# Shaping a minibinder for a bacterial zinc-ribbon protein

A histidine stands out at this site, set in a strand among phenylalanine, leucine and valine. It belongs to the target, a bacterial zinc-ribbon domain-containing protein, and the binder is a 92-residue minibinder. Every structure and outcome here is computed, and no affinity is measured.

Target sequence: MRGIEVSEVRIKLASDPDEKLLAYCSVTLNNALVIKDLKIIQGEAQPFVAMPSRKITDKCPRCGSKNHLRAKFCNDCGTKLKPNRAETDARGRAKLHFDLVHPICAEVREYVHDKIVQAYQAEAVRQTPSGRQPRATLEGDDMMAPDAT

Starting binder: GLSPGNFFALPPDPDAPVELALLLPGPDGRIRRIDFPVRYGPDGNPVMNPTRERPADENEEDELSPAERAEFEAAARARLREILAQMFPRPQ

Backbone model:
Amino acid sequence: MRGIEVSEVRIKLASDPDEKLLAYCSVTLNNALVIKDLKIIQGEAQPFVAMPSRKITDKCPRCGSKNHLRAKFCNDCGTKLKPNRAETDARGRAKLHFDLVHPICAEVREYVHDKIVQAYQAEAVRQTPSGRQPRATLEGDDMMAPDAT
Amino acid sequence: GLSPGNFFALPPDPDAPVELALLLPGPDGRIRRIDFPVRYGPDGNPVMNPTRERPADENEEDELSPAERAEFEAAARARLREILAQMFPRPQ
């Protein structure tokens, strides 16, 4: 095996239209290795791929259980946790997640991203909403039908 | 530039394994899937203990015998170690 090939992308479209999360996906490399738990998230101009990540945790000072950094109370014992427990990055933003898998360079990231986004777009087209009452009120509302372009 | 074999990095964190899966032929000739939570230990070596194997086709419920399972898991661990060395440089 020389180099990398995205041999399969599996897409599960997200069901909540009010969220920026568009889909869950997995990527199979060279017909052999599956990376799971990637997400496709709506950006301002276009979708982007989020690598698998975990929320950073720290230990409760009273019971020692792990809590994510935005938790206000310990999930186990209910003790109030200090605010602002996250470290900050160079821009002053709180670091709340770390990636479990990270492309080592932009070339790998763009290749994998493009393959995943192409698969997402194909899947989104296949799942058409035409099985519903597609325009029962649309005919009434569309007496002033908008310009197509 | 990129050389063949180094494409991704994993964090050296024993508390946050990444869920990978491997696809390879089983003793029955069918492609089987085995899940590996992978992390790097303090010495920089990967820790790979399989959690479950199954046919890659989710509609098949054929089980391997204990001897076949042991053989498959050994082959899968060896293959994954090879893939990790090729695609995931060790943390340093």

In the starting model, the binder's first strand hydrogen-bonds to the backbone of that histidine, target His102, while its second strand pairs with target Ala32 and Val34. Each round changes the binder and compares the result with the baseline, the best design so far.

## The strand beside target Val34

Should Ala21Leu with Arg33Glu be adopted or avoided? Avoided, as predicted binding drops. In the second strand, Leu21 makes the same backbone hydrogen bond and side-chain contact with target Val34 as alanine. In the third, Glu33 ends an unfavorable approach to positive target Arg10 and Lys36 but finds no steady partner. Binder Leu2 gains contacts, while Leu10 and Leu20 lose target Val101 and Ile35. Neither change can be singled out.

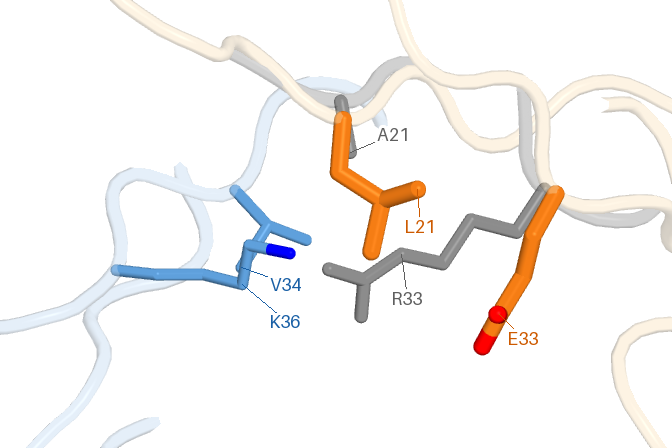
Ala21Leu and Arg33Glu near target Val34 and Lys36, with old side chains gray, new ones orange and target residues blue. Each close-up shows one of several predicted models, with close polar atoms joined by dashes; a bond that most other predictions lack is treated as absent in the text.

What is the expected effect of Ala21Val with Arg32Tyr? Binding is expected to improve, and this pair becomes the baseline. Val21 keeps its hold on target Val34 and also reaches Lys36. A compact, branched side chain suits a strand, which may help. Binder position 32 has no steady target contact as either residue. Elsewhere, binder Asp35 loses its salt bridge to target Lys36, while binder Arg33 bridges to target Asp142 and binder Arg52 to target Asp141.

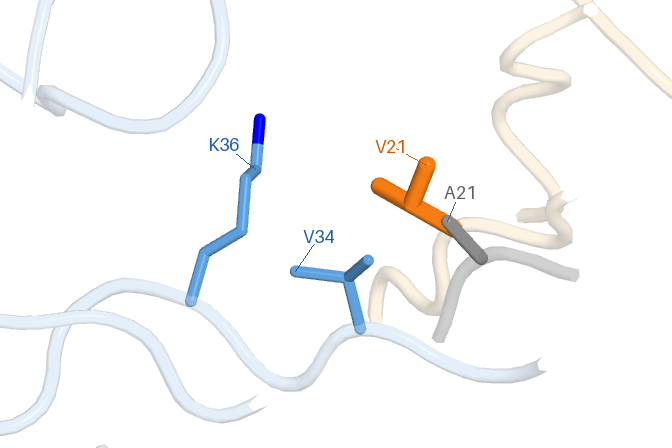
Ala21Val beside target Val34 and Lys36.

Does Val21Ile with Ile83Ser affect binding? It seems to: predicted binding weakens sharply. Ile21 keeps target Val34 but loses Lys36. In the binder's helix, Ile83 rests against target Leu33, which the small, polar serine hardly reaches. Losing that hydrophobic cover is a plausible cost, though the salt bridges from binder Arg33 and Arg52 also disappear.

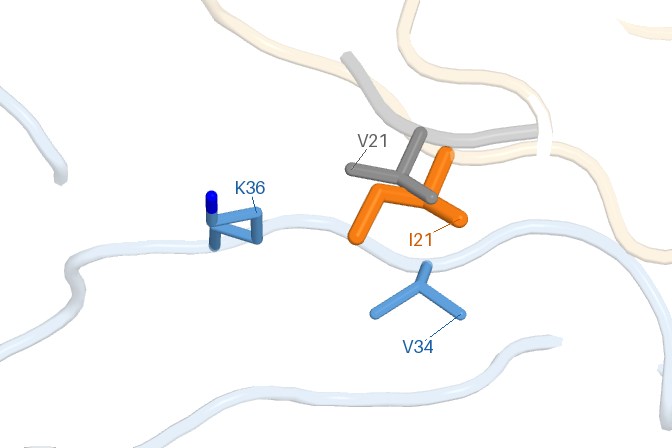
Val21Ile beside target Val34 and Lys36.

Would you keep or drop Pro17Gln with Leu23His? Drop it, since modelled binding suffers badly. Binder loop position 17 only grazes the target before and after. His23 preserves the backbone bond to target Ala32 but gives up leucine's packing against Ala32 and Val34, suggesting that this nonpolar patch suits a polar ring poorly. The bridges to target Asp141 and Asp142 go too.

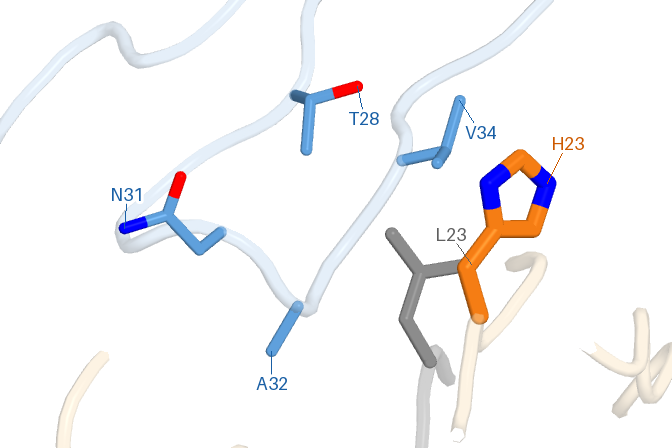
Leu23His with target Thr28, Asn31, Ala32 and Val34.

## The central strands and neighboring charges

Where does Phe8Leu with Leu10Phe land relative to the baseline? Far below it in the prediction, with no reliable binding arrangement. In the baseline's first strand, Phe8 nestles among target Ile4, Leu29, Ile35, Val101, His102, Pro103 and Val108, and Leu10 touches target Val101. The swap preserves composition, so placement appears to matter: leucine may underfill the pocket, or phenylalanine may crowd its new site.

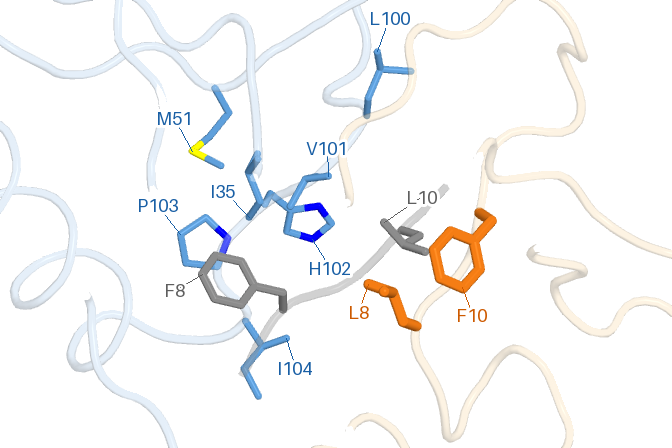
Phe8Leu and Leu10Phe overlaid on the baseline's pose, near target Ile35, Val101, His102 and Pro103.

What would you anticipate from Ala9Tyr with Arg54Asn? A steep predicted decline, again without a dependable pose. In the baseline, Ala9 lies against target His102 and bonds to its backbone, while binder Arg54, in the fifth strand, forms a salt bridge with target Asp141. Short, neutral asparagine cannot supply that charge pair, but tyrosine's share of the loss is unknown.

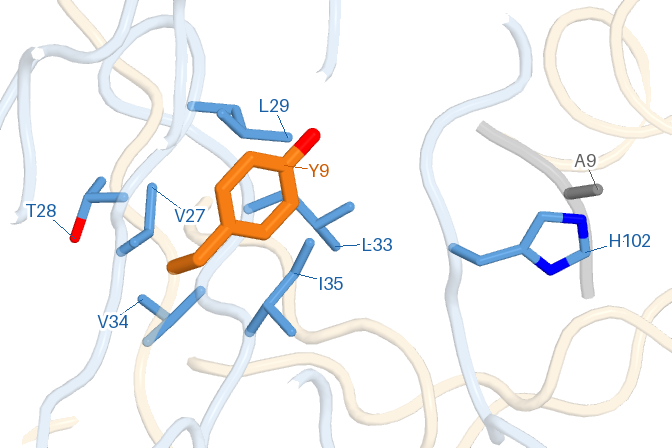
Ala9Tyr overlaid on the baseline's pose, with target His102, Leu29, Leu33 and Ile35.

Should Val21Leu with Arg54Asp be taken up or passed over? Passed over, because computed binding falls heavily. Leu21 retains valine's contacts with target Val34 and Lys36. Asp54, however, loses target Asp141, and the bridges from binder Arg33 and Arg52 vanish as well. Placing a negative charge near an acidic patch is the likelier cause, although leucine is not cleared.

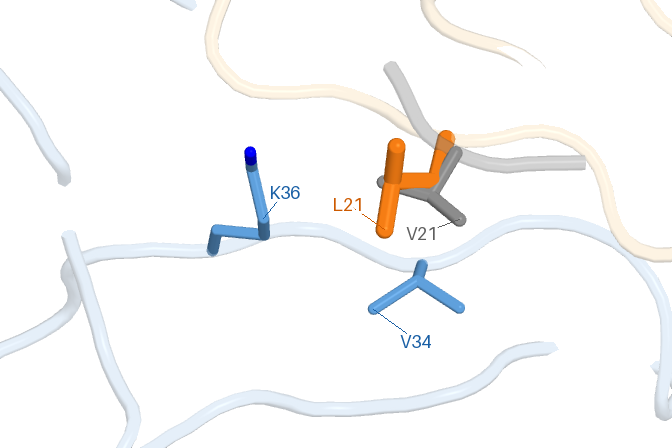
Val21Leu beside target Val34 and Lys36.

## Around target Phe98 and the hydrophobic patch

In short, what should Asn6His with Ala16Val do? It is predicted to enhance binding, and both changes join the baseline. Binder loop position 6 only brushes target Ile104 either way. Val16, also in a loop, meets target Phe98 as alanine does, perhaps offering the ring more nonpolar surface. Binder Phe8 adds target Val112, while Ala9 and Arg54 lose some packing. These shifts do not settle which change helps.

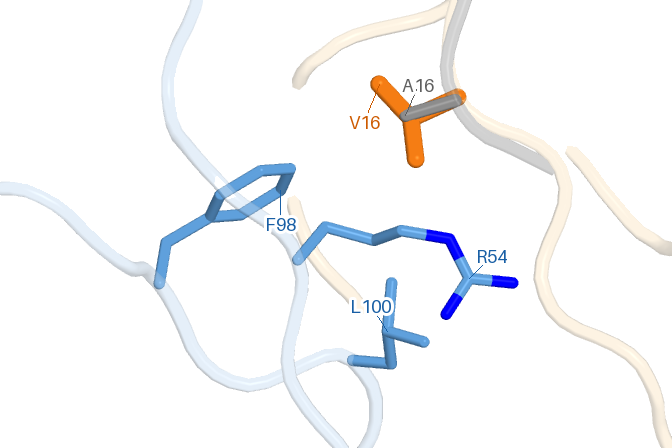
Ala16Val with target Arg54, Phe98 and Leu100.

Does Val16Gly with Leu20Phe alter binding? Apparently so: predicted binding is much weaker, and the binder's placement becomes uncertain. Glycine removes the side chain that meets target Phe98 and probably loosens the loop. Phenylalanine puts a rigid ring in the second strand where leucine fits against target Leu33. Either could be responsible.

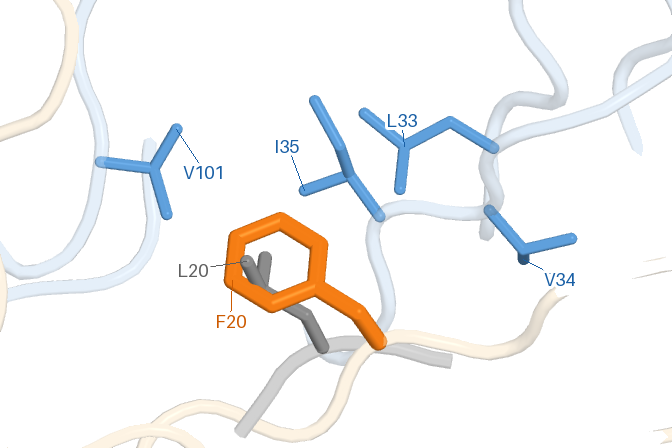
Leu20Phe with target Leu33, Val34, Ile35 and Val101.

Is Pro11Asn with Arg30Lys one to keep or to drop? Keep it: predicted binding improves, making this the baseline. Just past the first strand, Asn11 retains proline's contacts with target Phe98 and Leu100 and adds a backbone hydrogen bond to Leu100. Proline has no backbone NH to donate, so replacing it plausibly extends the strand pairing. Binder position 30 stays without a steady target contact.

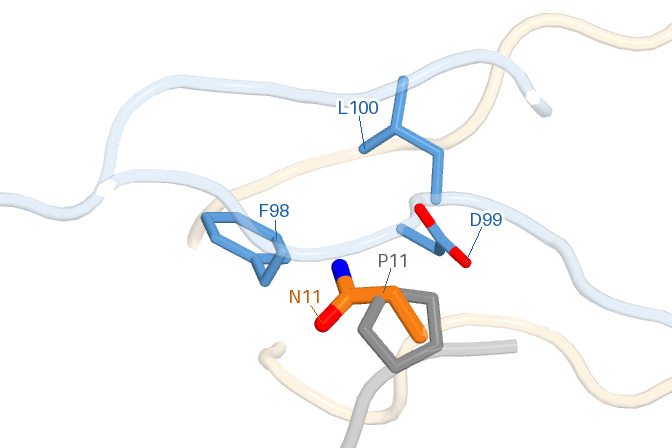
Pro11Asn with target Phe98, Asp99 and Leu100.

Where does Ala9Asp with Leu20Tyr stand against the baseline? Far below it in modelled binding. Asp9 still bonds to the backbone of target His102, and Tyr20 still touches target Leu33. Binder Asn11 gains a bond to target Asp99, but binder Leu10, Asn11 and Val16 lose packing on target Val101, Leu100 and Phe98, respectively. Aspartate's poor fit to strands, or the ring's bulk, may disturb this stretch.

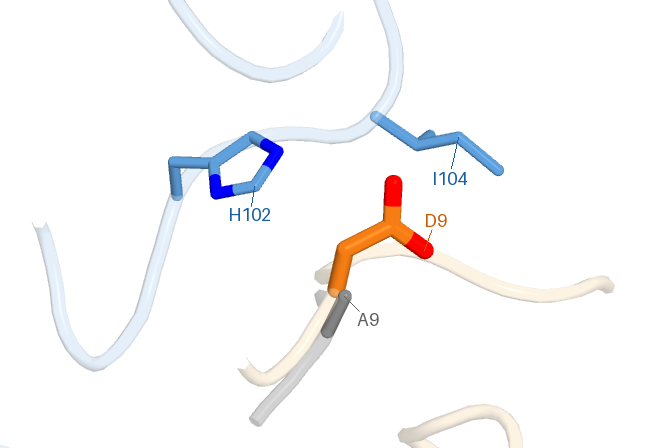
Ala9Asp beside target His102 and Ile104.

If you tried Phe8Gln with Val21Trp, what would you expect? A large predicted loss, with no trustworthy pose. Glutamine puts a polar amide where Phe8 fills the target's hydrophobic pocket, and tryptophan is much bulkier than the valine beside target Val34 and Lys36. Both replacements for Phe8 accompany a collapse, which suggests an anchoring role, though neither comes alone.

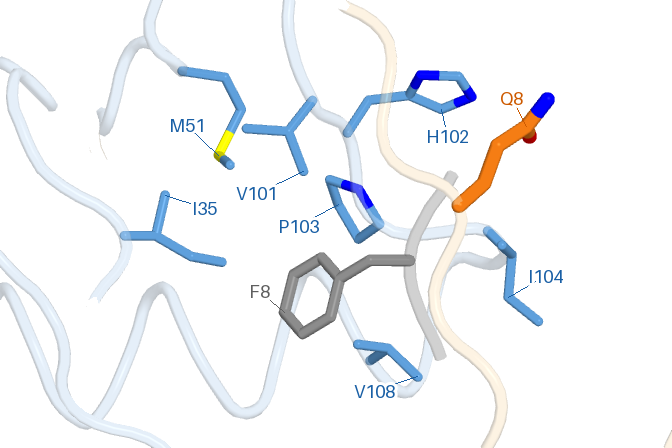
Phe8Gln overlaid on the baseline's pose, near target Ile35, Val101, His102, Pro103 and Val108.

Should Asn11Leu with Glu19Gln be adopted or avoided? Avoided: predicted binding drops steeply. Leu11 keeps target Phe98 and the backbone bond to Leu100 but stops packing against Leu100, and binder Val16 loses Phe98. In the second strand, Glu19 lies against target Lys36, which neutral Gln19 only skims. The backbone bond alone seems insufficient, and loop shape or charge attraction may also count.

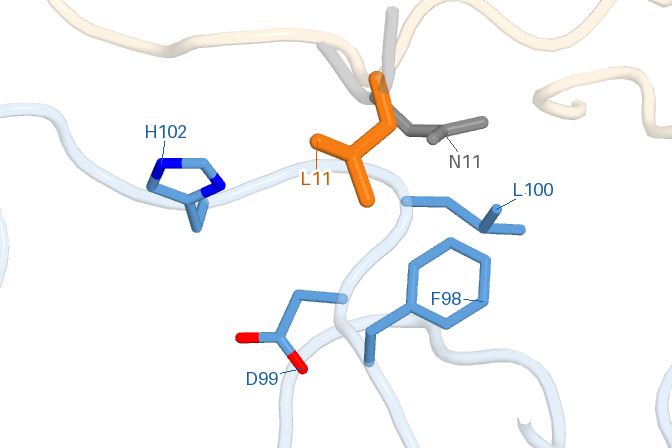
Asn11Leu with target Phe98, Asp99, Leu100 and His102.

## The rim and the paired strands

What effect is expected from Ser3Ala with Pro89Ala? Essentially none on predicted binding, so the baseline stands. Both sit in loops near the binder's ends. Ser3 has no steady target partner, and Ala3 just grazes target Gly3. Ala89 largely gives up proline's contact with target Ile104, and binder Pro4 picks up target Gly3. These peripheral contacts appear to be flexible.

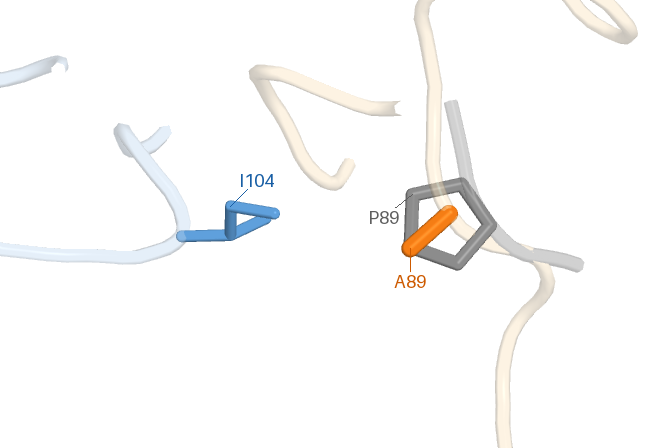
Pro89Ala beside target Ile104.

Does Leu22Arg with Arg54Lys make a difference? It seems to: computed binding is far weaker, and the binder shifts position. Second-strand residue 22 scarcely meets target Ala32 in either form, while Lys54 loses arginine's bridge to target Asp141. Binder Val16, Val18 and Leu20 part from target Phe98, Leu100 and Leu33. Lysine may lack arginine's reach and geometry, or Arg22 may unsettle the binder's own packing.

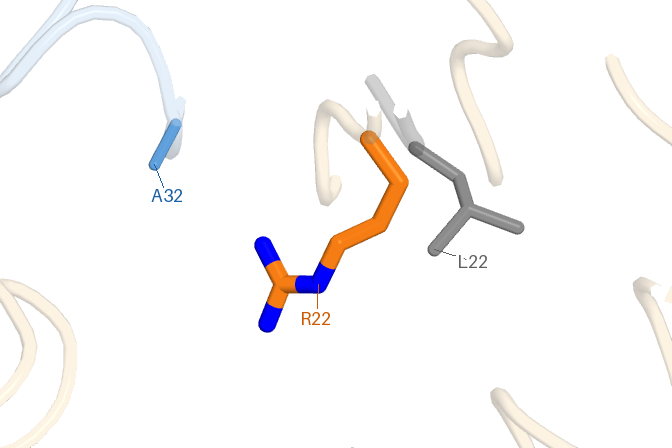
Leu22Arg near target Ala32, with the earlier binder overlaid on the variant's pose.

Would you keep or drop Ala9Trp with Ile83Tyr? Either would do, as predicted binding hardly moves, and the baseline stays. Trp9 keeps the backbone bond to target His102 and adds packing on His102 and Asp99. Tyr83 trades target Leu33 for Ala32, and binder Leu20 also loses Leu33. Gains and losses may cancel. Position 9 can evidently hold a large ring, so size alone is unlikely to explain the earlier Ala9Tyr result.

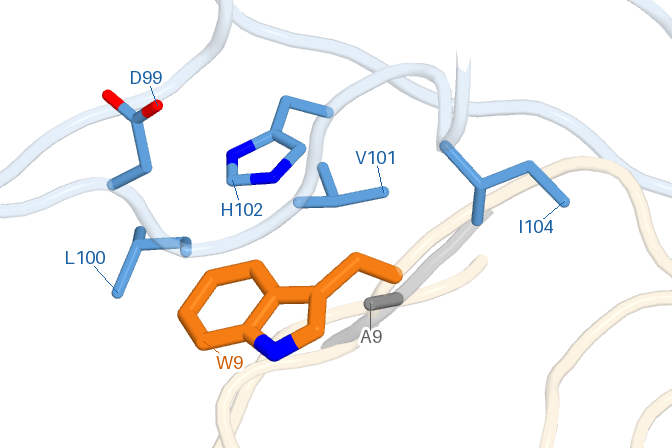
Ala9Trp with target Asp99, Leu100, Val101, His102 and Ile104.

Where does Leu2Gln with Val21Thr land? On par with the baseline in the prediction, so it is not carried forward. In the binder's opening loop, Gln2 abandons leucine's contacts with target Ile4, Glu107, Val108 and Tyr111. Thr21, shaped like valine, keeps target Val34 and hydrogen-bonds to Lys36. Binder Glu19 and Asp35 form salt bridges with that lysine, possibly offsetting the lost bridges to target Asp141 and Asp142.

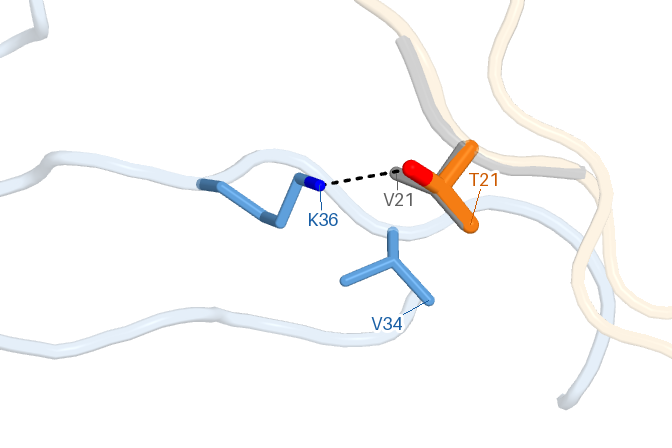
Val21Thr beside target Val34 and Lys36.

What outcome would you anticipate for Ala9Ser with Leu22Pro? A decline in predicted binding, and the baseline is retained. Ser9 preserves the backbone bond to target His102, and Pro22, like leucine, has only glancing target contact. Yet binder Leu10 and Leu20 lose target Val101 and Leu33. Proline may distort the second strand between its hydrogen-bonding positions 21 and 23, though serine could contribute.

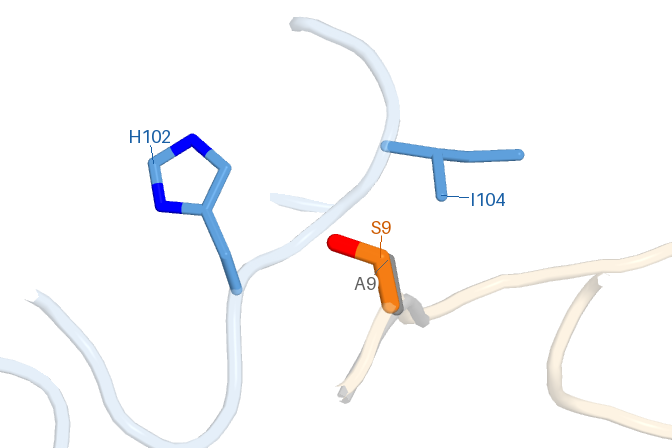
Ala9Ser beside target His102 and Ile104.

## The assembled interface

The best design carries Asn6His, Pro11Asn, Ala16Val, Ala21Val, Arg30Lys and Arg32Tyr. It is predicted to bind far better than the start, with a confidently modelled interface.

Final binder: GLSPGHFFALNPDPDVPVELVLLLPGPDGKIYRIDFPVRYGPDGNPVMNPTRERPADENEEDELSPAERAEFEAAARARLREILAQMFPRPQ

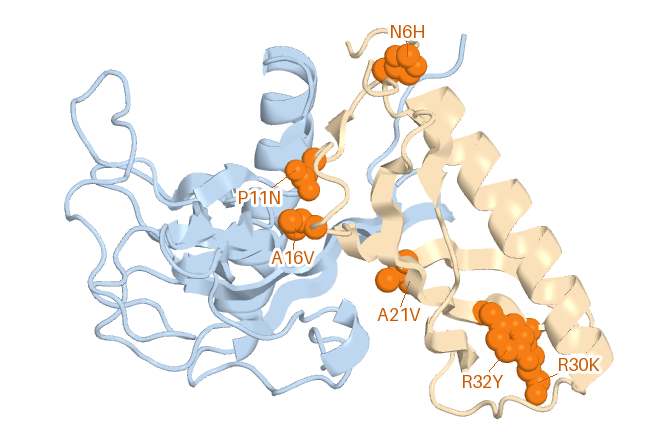
The final complex, with the target pale blue, the binder pale orange and side chains that differ from the start as orange spheres.

The predictions favor a binder that pairs with two target strands, through backbone bonds from positions 9 and 11 to target His102 and Leu100, and from 21 and 23 to target Val34 and Ala32. They favor phenylalanine at binder position 8 in the hydrophobic pocket, leucine at 10, 20 and 23, asparagine at 11, and valine at 16 against target Phe98. Position 21 suits a small branched residue, valine or threonine. Glu19 complements target Lys36, and binder arginines 33, 52 and 54 complement target Asp141 and Asp142, although one variant holds level without those bridges.

Binder positions 2, 3 and 89 look more forgiving, and 9 and 83 accept large rings when changed together. The predictions argue against replacing binder Phe8 or Arg54, rings at 20, residues larger than valine at 21, arginine or proline at 22, histidine at 23 and serine at 83. Because every change comes with a partner, each of these preferences remains an inference.